Mutating a minibinder against a putative pre-16S rRNA nuclease

The target was a putative pre-16S rRNA nuclease from Bacteroidota.

Target sequence: MARILAIDYGTKRVGVAVTDPLGMIAGALATVETPRIFDFLNEYLKVNDCNRLVIGYPLTLRNEPAEVTREIDRFIERFASLYPYIEVIKYDERFTSKLAFDTILASGIGRRKRRDKAVIDRISATIILQNYLESISV

Starting binder, 70 residues: SPLELFMRRFYKMAYEILRDFAGADVDPEDDNVTEESFERLLESVDDEAVVAEVRIIGALSMRRFLRSLQ

Computed backbone of the complex, before any changes:
């Protein structure tokens, strides 16, 4: 049974979420410094079967590609060359950061913890994955 | 039962998160977890951010599971 990975790619940090092998639960896996993301993924994929990578993608109707979008495109190209058997899914994340922030506020995390970017990144990746899973459920 | 399978998968992932991010002394392969024992564990963990993270994951996953039953 294969897992689904999701990432919230940032210029400094990447939030990572993953499903269980049955795709029933999506939860936080890690927050990784961006330059080390391939080291992390390479080690994880050695021992875990994954068939899809969901990546948050800032789609916009009016804006030119932002710098982070160019980094995401380069990431996707490199990832696809290393793992051609894993399908890469670009997922519209225009409202993901707001939802993650609102979820943290509703959870009652303390002020210092709410500013912990690593926690926010993991929750954001989890929300991306949960929303993706809901979009493919019939 | 579908609910039993869902809960077992959720508890395993929750335990992995609590062990990895909150340092909880738990075994993710423990298959004797009940709602009561899980709630007691969450109340005992001293990292409120990680407990909140687990509760968020549980709420989102349960919502999706319940919709799948309709």
């Amino acid at each position: 049974m294969a897992r689904i990975l999701a990432i919230d790619y940032g210029t400094k940090r990447v939030g990572v979420a993953v499903t269980d092998p049955l795709g029933m639960i999506a939860g936080a896996l890690a927050t990784v410094e961006t330059p080390r993301i391939f080291d992390f993924l390479n080690e994880y994929l050695k021992v875990n079967d994954c068939n899809r990578l969901v990546i948050g993608y800032p789609l916009t109707l009016r804006n030119e590609p932002a710098e982070v979008t160019r980094e995401i495109d380069r990431f996707i190209e490199r990832f696809a060359s290393l793992y051609p058997y894993i399908e890469v899914i670009k997922y519209d994340e225009r409202f993901t950061s707001k939802l993650a922030f609102d979820t943290i506020l509703a959870s009652g995390i303390g002020r210092r913890k709410r500013r912990d970017k690593a926690v926010i990144d993991r929750i954001s990746a989890t929300i991306i994955l949960q929303n993706y899973l809901e979009s493919i459920s019939v | 039962s579908p609910l039993e399978l869902f809960m077992r998968r959720f508890y395993k992932m929750a335990y992995e998160i609590l062990r990895d991010f909150a340092g909880a002394d738990v075994d993710p392969e423990d298959d004797n977890v009940t709602e009561e024992s899980f709630e007691r564990l969450l109340e005992s963990v001293d990292d409120e951010a990680v407990v909140a993270e687990v509760r968020i994951i549980g709420a989102l996953s349960m919502r999706r599971f319940l919709r799948s039953l309709q």

All structures and outcomes described here were computed, and none was measured in an experiment.

Round 1 tried R40E in helix 2 of the binder, where the arginine made no lasting contact with the target. Predicted binding stayed about the same, and the starting design remained the running best. The glutamate found no partner either, so the charge reversal probably lay too far from the interface to matter.

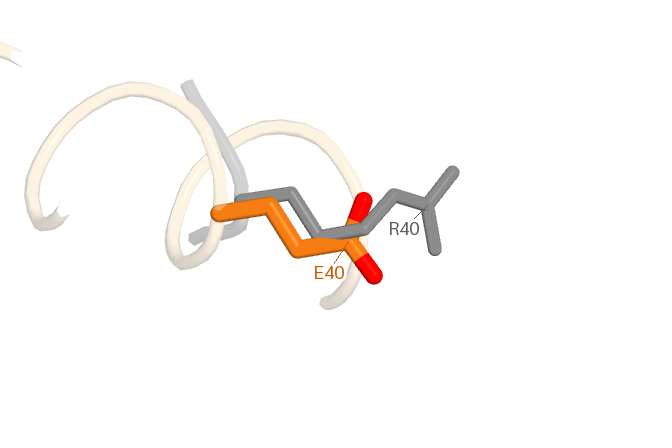
R40E, with the old side chain in gray and the new in orange; target residues, blue in the close-ups, are too distant to appear here. Each close-up shows one of several predicted models, with close polar atoms joined by dashes; the text follows the consensus of the predictions, so the two can differ.

Round 2 made M13Q in helix 1, where the methionine lay against target residues T19, D20, I25, A26 and G27. The variant was predicted to bind far more weakly and could not be placed on the target with confidence. Glutamine is close to methionine in size, which suggests that the trouble was burying a polar amide in a spot suited to a nonpolar chain.

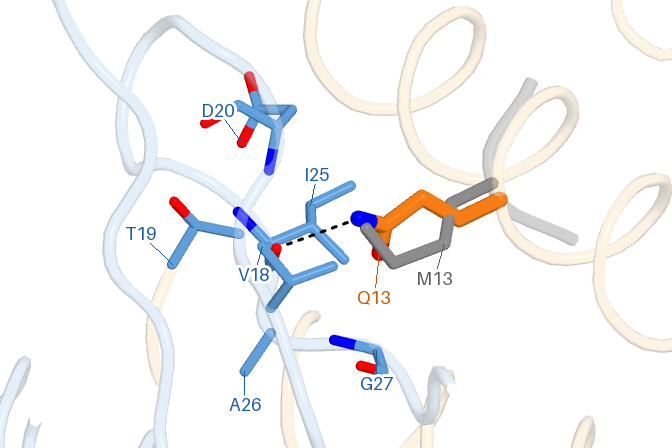
M13Q beside target residues V18, T19, D20, I25, A26 and G27.

In round 3, R63Y replaced a helix 3 arginine that formed a salt bridge with the target's E134. This design was expected to be a weaker binder. The tyrosine held no steady contact, so a charge pair had apparently been given up with nothing in return.

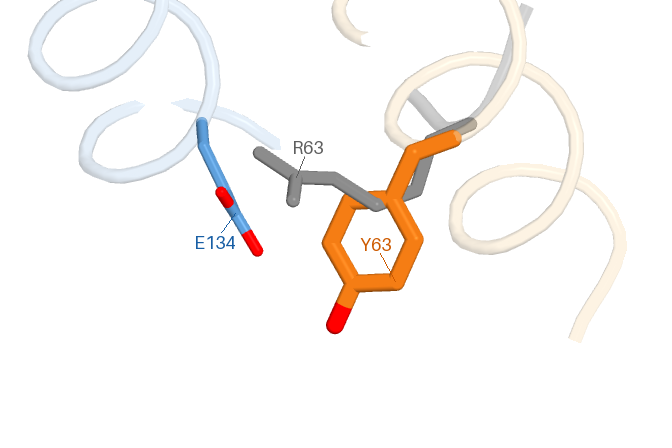
R63Y with the target's E134.

Round 4 tested F21Y, adding a hydroxyl to a helix 1 ring that rested on target L29, A30 and R122. Weaker binding was predicted. The tyrosine still touched L29 and R122 and hydrogen-bonded to the L29 backbone, but it lost A30. Elsewhere, binder R64 gained a hydrogen bond to the backbone of target G23, while binder M13 lost target T19. The new bonds may not have repaid the disturbed packing and the cost of stripping water from the hydroxyl.

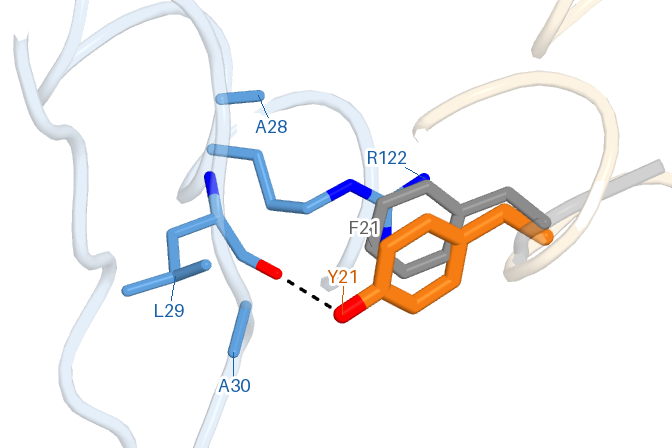
F21Y near target residues A28, L29, A30 and R122.

Round 5 combined F21Y/R67E, changing that same ring along with a helix 3 arginine that paired with target E134. The pair was predicted to bind much more weakly than the running best, and no reliable bound arrangement emerged. Repulsion between the new glutamate and E134 plausibly added to the tyrosine's cost, although R67E was never tested alone.

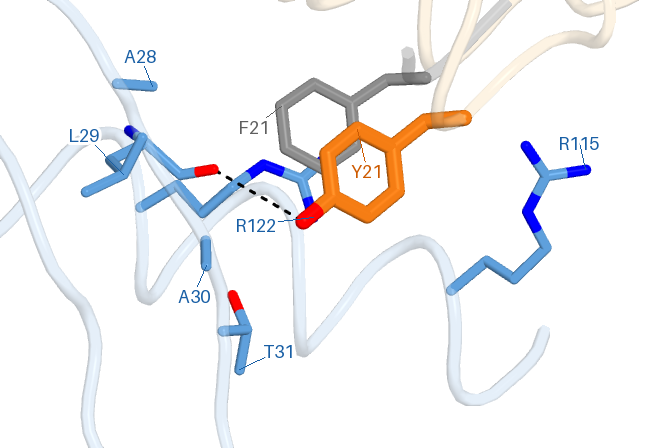
F21Y with target residues A28 to T31, R115 and R122.

The mutation in round 6 was F10E, at a helix 1 phenylalanine that leaned on target I25. The result was expected to be a far weaker binder, and its position on the target was uncertain. A carboxylate is a poor partner for isoleucine, and removing the ring probably broke up a hydrophobic patch.

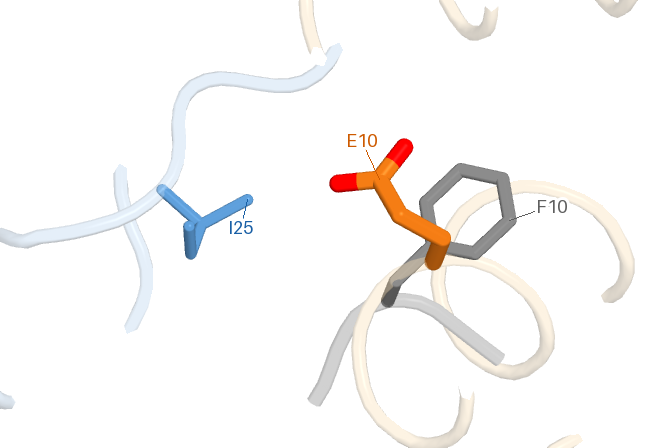
F10E next to the target's I25.

Round 7 introduced E53P in helix 3. The glutamate touched target A28 and made a salt bridge with target R122. Predicted binding fell sharply, with no trustworthy model of the complex. Proline removes the charge and also lacks the backbone NH that a helix uses, so either effect could have been responsible.

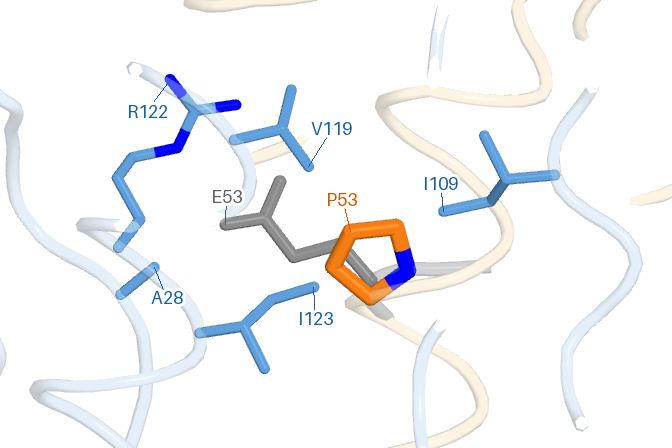
E53P laid onto the earlier design's pose, with target A28, I109, V119, R122 and I123.

Round 8 tried E53D, keeping the charge that paired with target R122 on a side chain shorter by one methylene. This variant too was predicted to bind far more weakly, and its placement was unresolved. Charge alone seemed insufficient. Aspartate may have fallen short of R122, and it is also less comfortable in a helix than glutamate.

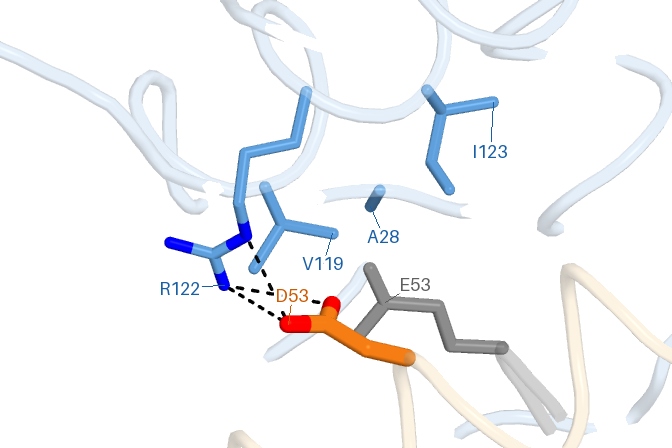
E53D among target residues A28, V119, R122 and I123.

Round 9 made E53W/R64M. Besides the glutamate facing R122, this replaced a helix 3 arginine that hydrogen-bonded to the target's Q130 and M24 backbone and lay along its L133 and E134. The design was expected to be a much weaker binder and gave no dependable complex. Neither replacement could reproduce the original polar interactions, a likely cause, but the loss could not be divided between them.

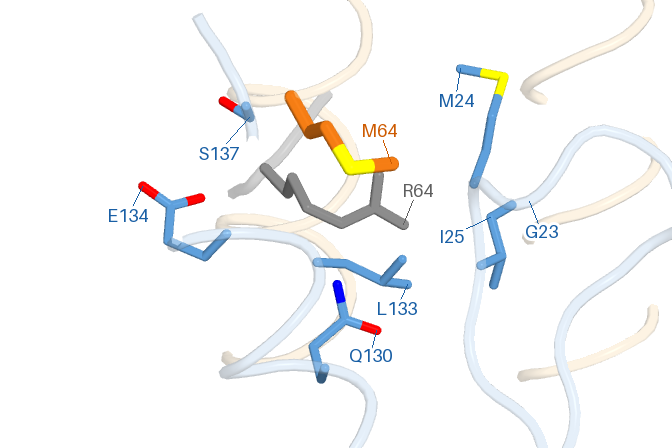
R64M with target residues G23, M24, I25, Q130, L133, E134 and S137.

In round 10, E53Y put an aromatic ring in place of the glutamate beside target A28 and R122. The prediction was for far weaker binding, again without a convincing placement. Tyrosine presumably could not make up for the salt bridge, and its bulk may have crowded the site.

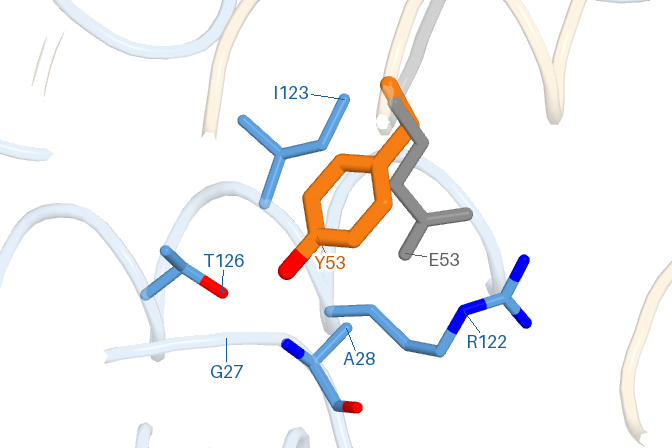
E53Y superimposed on the earlier design's pose, near target G27, A28, R122, I123 and T126.

Round 11 paired L5A/R63K. In helix 1, L5 touched target L22 and M24, while R63 had its salt bridge to target E134. The double mutant was predicted to bind more weakly. Neither new residue kept a steady contact, and binder R64 lost its hydrogen bond to target Q130. Alanine was probably too short, and lysine did not hold the bridge despite its charge, though their separate costs remained unknown.

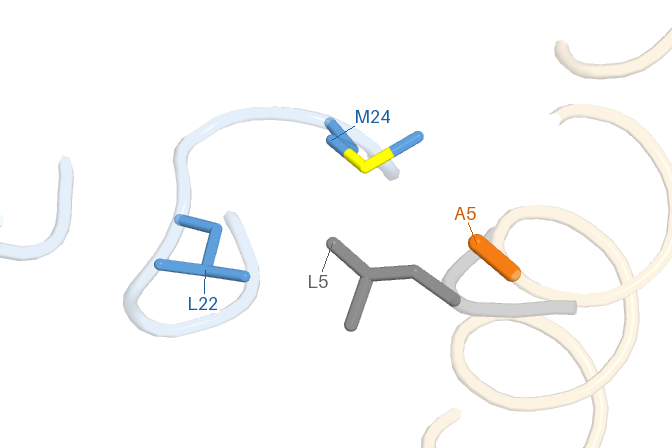
L5A beside target residues L22 and M24.

Round 12, still working from the starting design, made R9T in helix 1, where the arginine rested against target L22. This variant was predicted to bind much more tightly and became the running best. The threonine contacted target D20, M24 and I25 instead. Binder R64 gained a hydrogen bond to the target's G23 backbone, while binder I56 lost target T103 and binder S61 lost its bond to target Q130. A compact, branched side chain probably fitted this target loop better than a long, charged one.

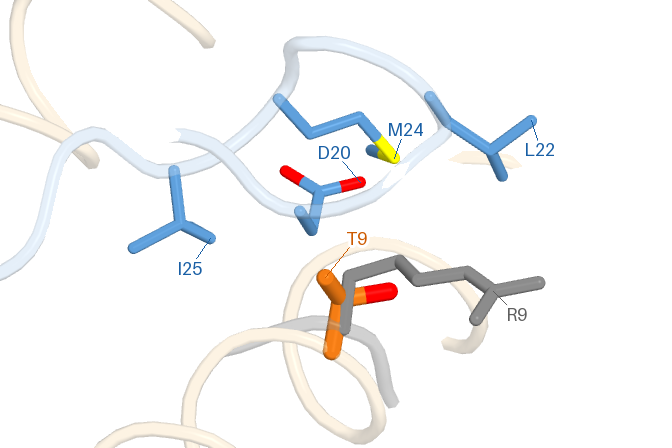
R9T with target residues D20, L22, M24 and I25.

Round 13 added F10E/A49F to the R9T design. F10 sat against target I25, and A49, in helix 3, against target I109. The combination was expected to be a far weaker binder and was dropped. The new phenylalanine reached target I109, K113 and D116, but the glutamate only grazed I25, and several other contacts shifted. Given round 6, F10E was the likelier cause, leaving the value of A49F unsettled.

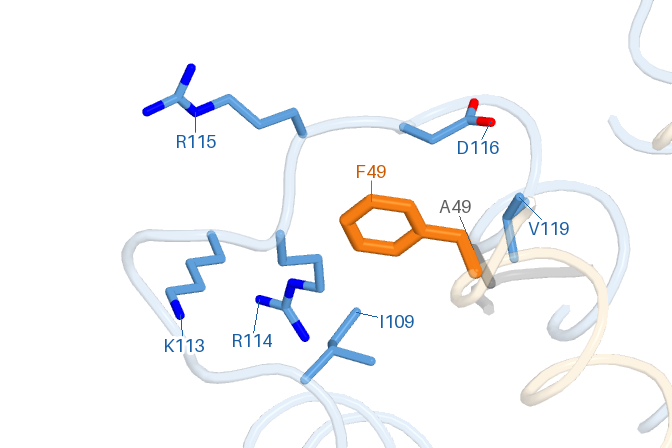
A49F near target residues I109, K113 to D116 and V119.

Round 14 tested E16R/E48Q. E16 in helix 1 had no consistent target contact, and E48 in helix 3 only brushed target G108. Tighter binding was predicted, so both mutations joined R9T in the running best. The arginine hydrogen-bonded to the backbone of target A28 and lay against L29, whereas the glutamine had no steady partner. Among other shifts, binder F21 gained target A30 and binder I56 regained target T103, while the bond from R64 to target G23 disappeared. The arginine's reach to the target strand offered a plausible explanation, but neither mutation was isolated.

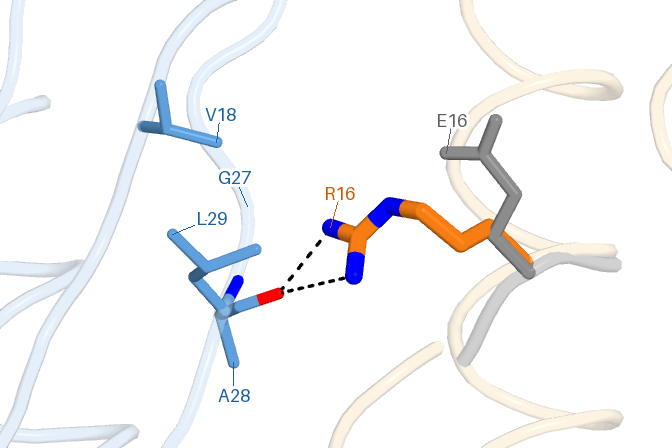
E16R alongside target residues V18, G27, A28 and L29.

In round 15 the mutation was E53N. By then the glutamate lay against target R122 and I123 and retained its salt bridge to R122. The variant was predicted to bind more weakly than the running best. Asparagine kept only I123, binder F21 lost target R122, and the links from binder S61 and R67 to target Q130 and E134 also went. Some packing was gained elsewhere, but apparently too little to offset a shorter, uncharged side chain. The milder penalty than with E53D might have reflected the improved background.

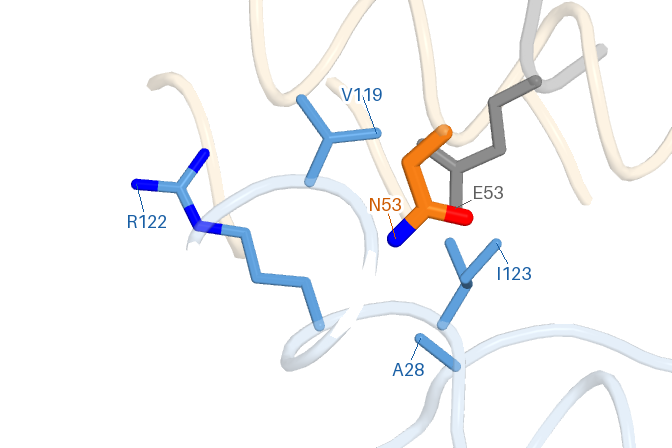
E53N with target residues A28, V119, R122 and I123.

Round 16 tried E53M/R64V, replacing the partner of target R122 together with the arginine that engaged target M24, Q130, L133 and E134. This was expected to be a much weaker binder, and no bound position could be assigned reliably. As in round 9, hydrophobic residues seemed unable to stand in for the polar interactions, with each mutation's share unknown.

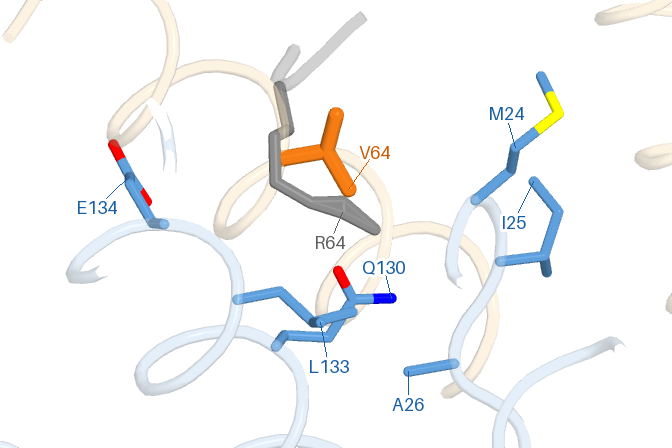
R64V laid onto the earlier design's pose, with target M24, I25, A26, Q130, L133 and E134.

Round 17 made S61N in helix 3, where the serine in the running best hydrogen-bonded to target Q130. The variant was predicted to bind more tightly and was kept. Asparagine preserved that bond, added another to the backbone of target A26 and touched I25. Binder I17 and I57 picked up target A28 and binder I56 reached target I123, although some packing against target T19, L22 and T126 was lost. The longer amide probably helped by spanning the target's strand and helix.

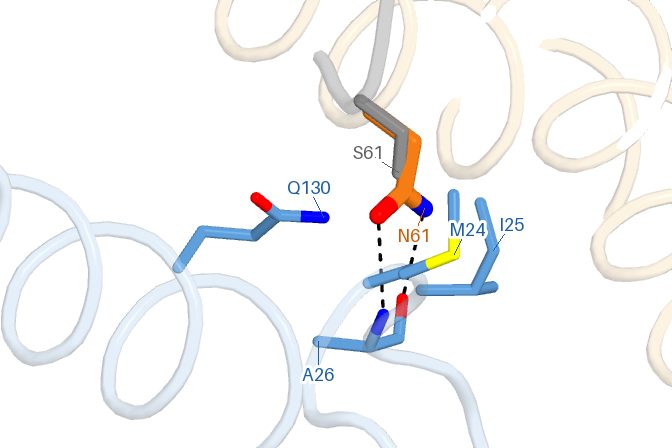
S61N among target residues M24, I25, A26 and Q130.

The best design overall carried R9T/E16R/E48Q/S61N. It was expected to be a far stronger binder than the starting design, and its interface was modelled with confidence.

Final sequence: SPLELFMRTFYKMAYRILRDFAGADVDPEDDNVTEESFERLLESVDDQAVVAEVRIIGALNMRRFLRSLQ

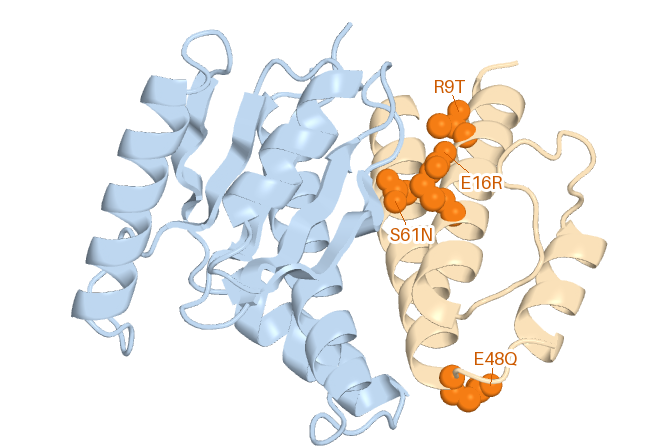
The whole final complex, with the target in pale blue, the binder in pale orange and the mutated side chains as orange spheres.

For this target, the predictions favored a largely nonpolar face on binder helix 1, with L5, F6, F10, M13, I17 and F21 covering the target from M24 to A30, and a compact threonine at position 9. R16 and Q48 were favored as a pair, although the arginine's contacts did not persist in the final model.

On helix 3, they favored glutamate at 53, apparently for both its charge and its reach toward target R122, with hydrophobic A52, I56 and I57 packed around it. Further along, the preferred side chains were polar: N61 and R64 linked the target's backbone to its Q130, and R67 paired with its E134. Arginine also fared best at 63, though its salt bridge was absent from the final model.

The predictions argued against polar or charged replacements at binder positions 10 and 13, a hydroxyl on F21, and every substitute tried for E53. On the less direct evidence of double mutants, they also disfavored a hydrophobic residue at 64 and a negative charge facing the target's E134.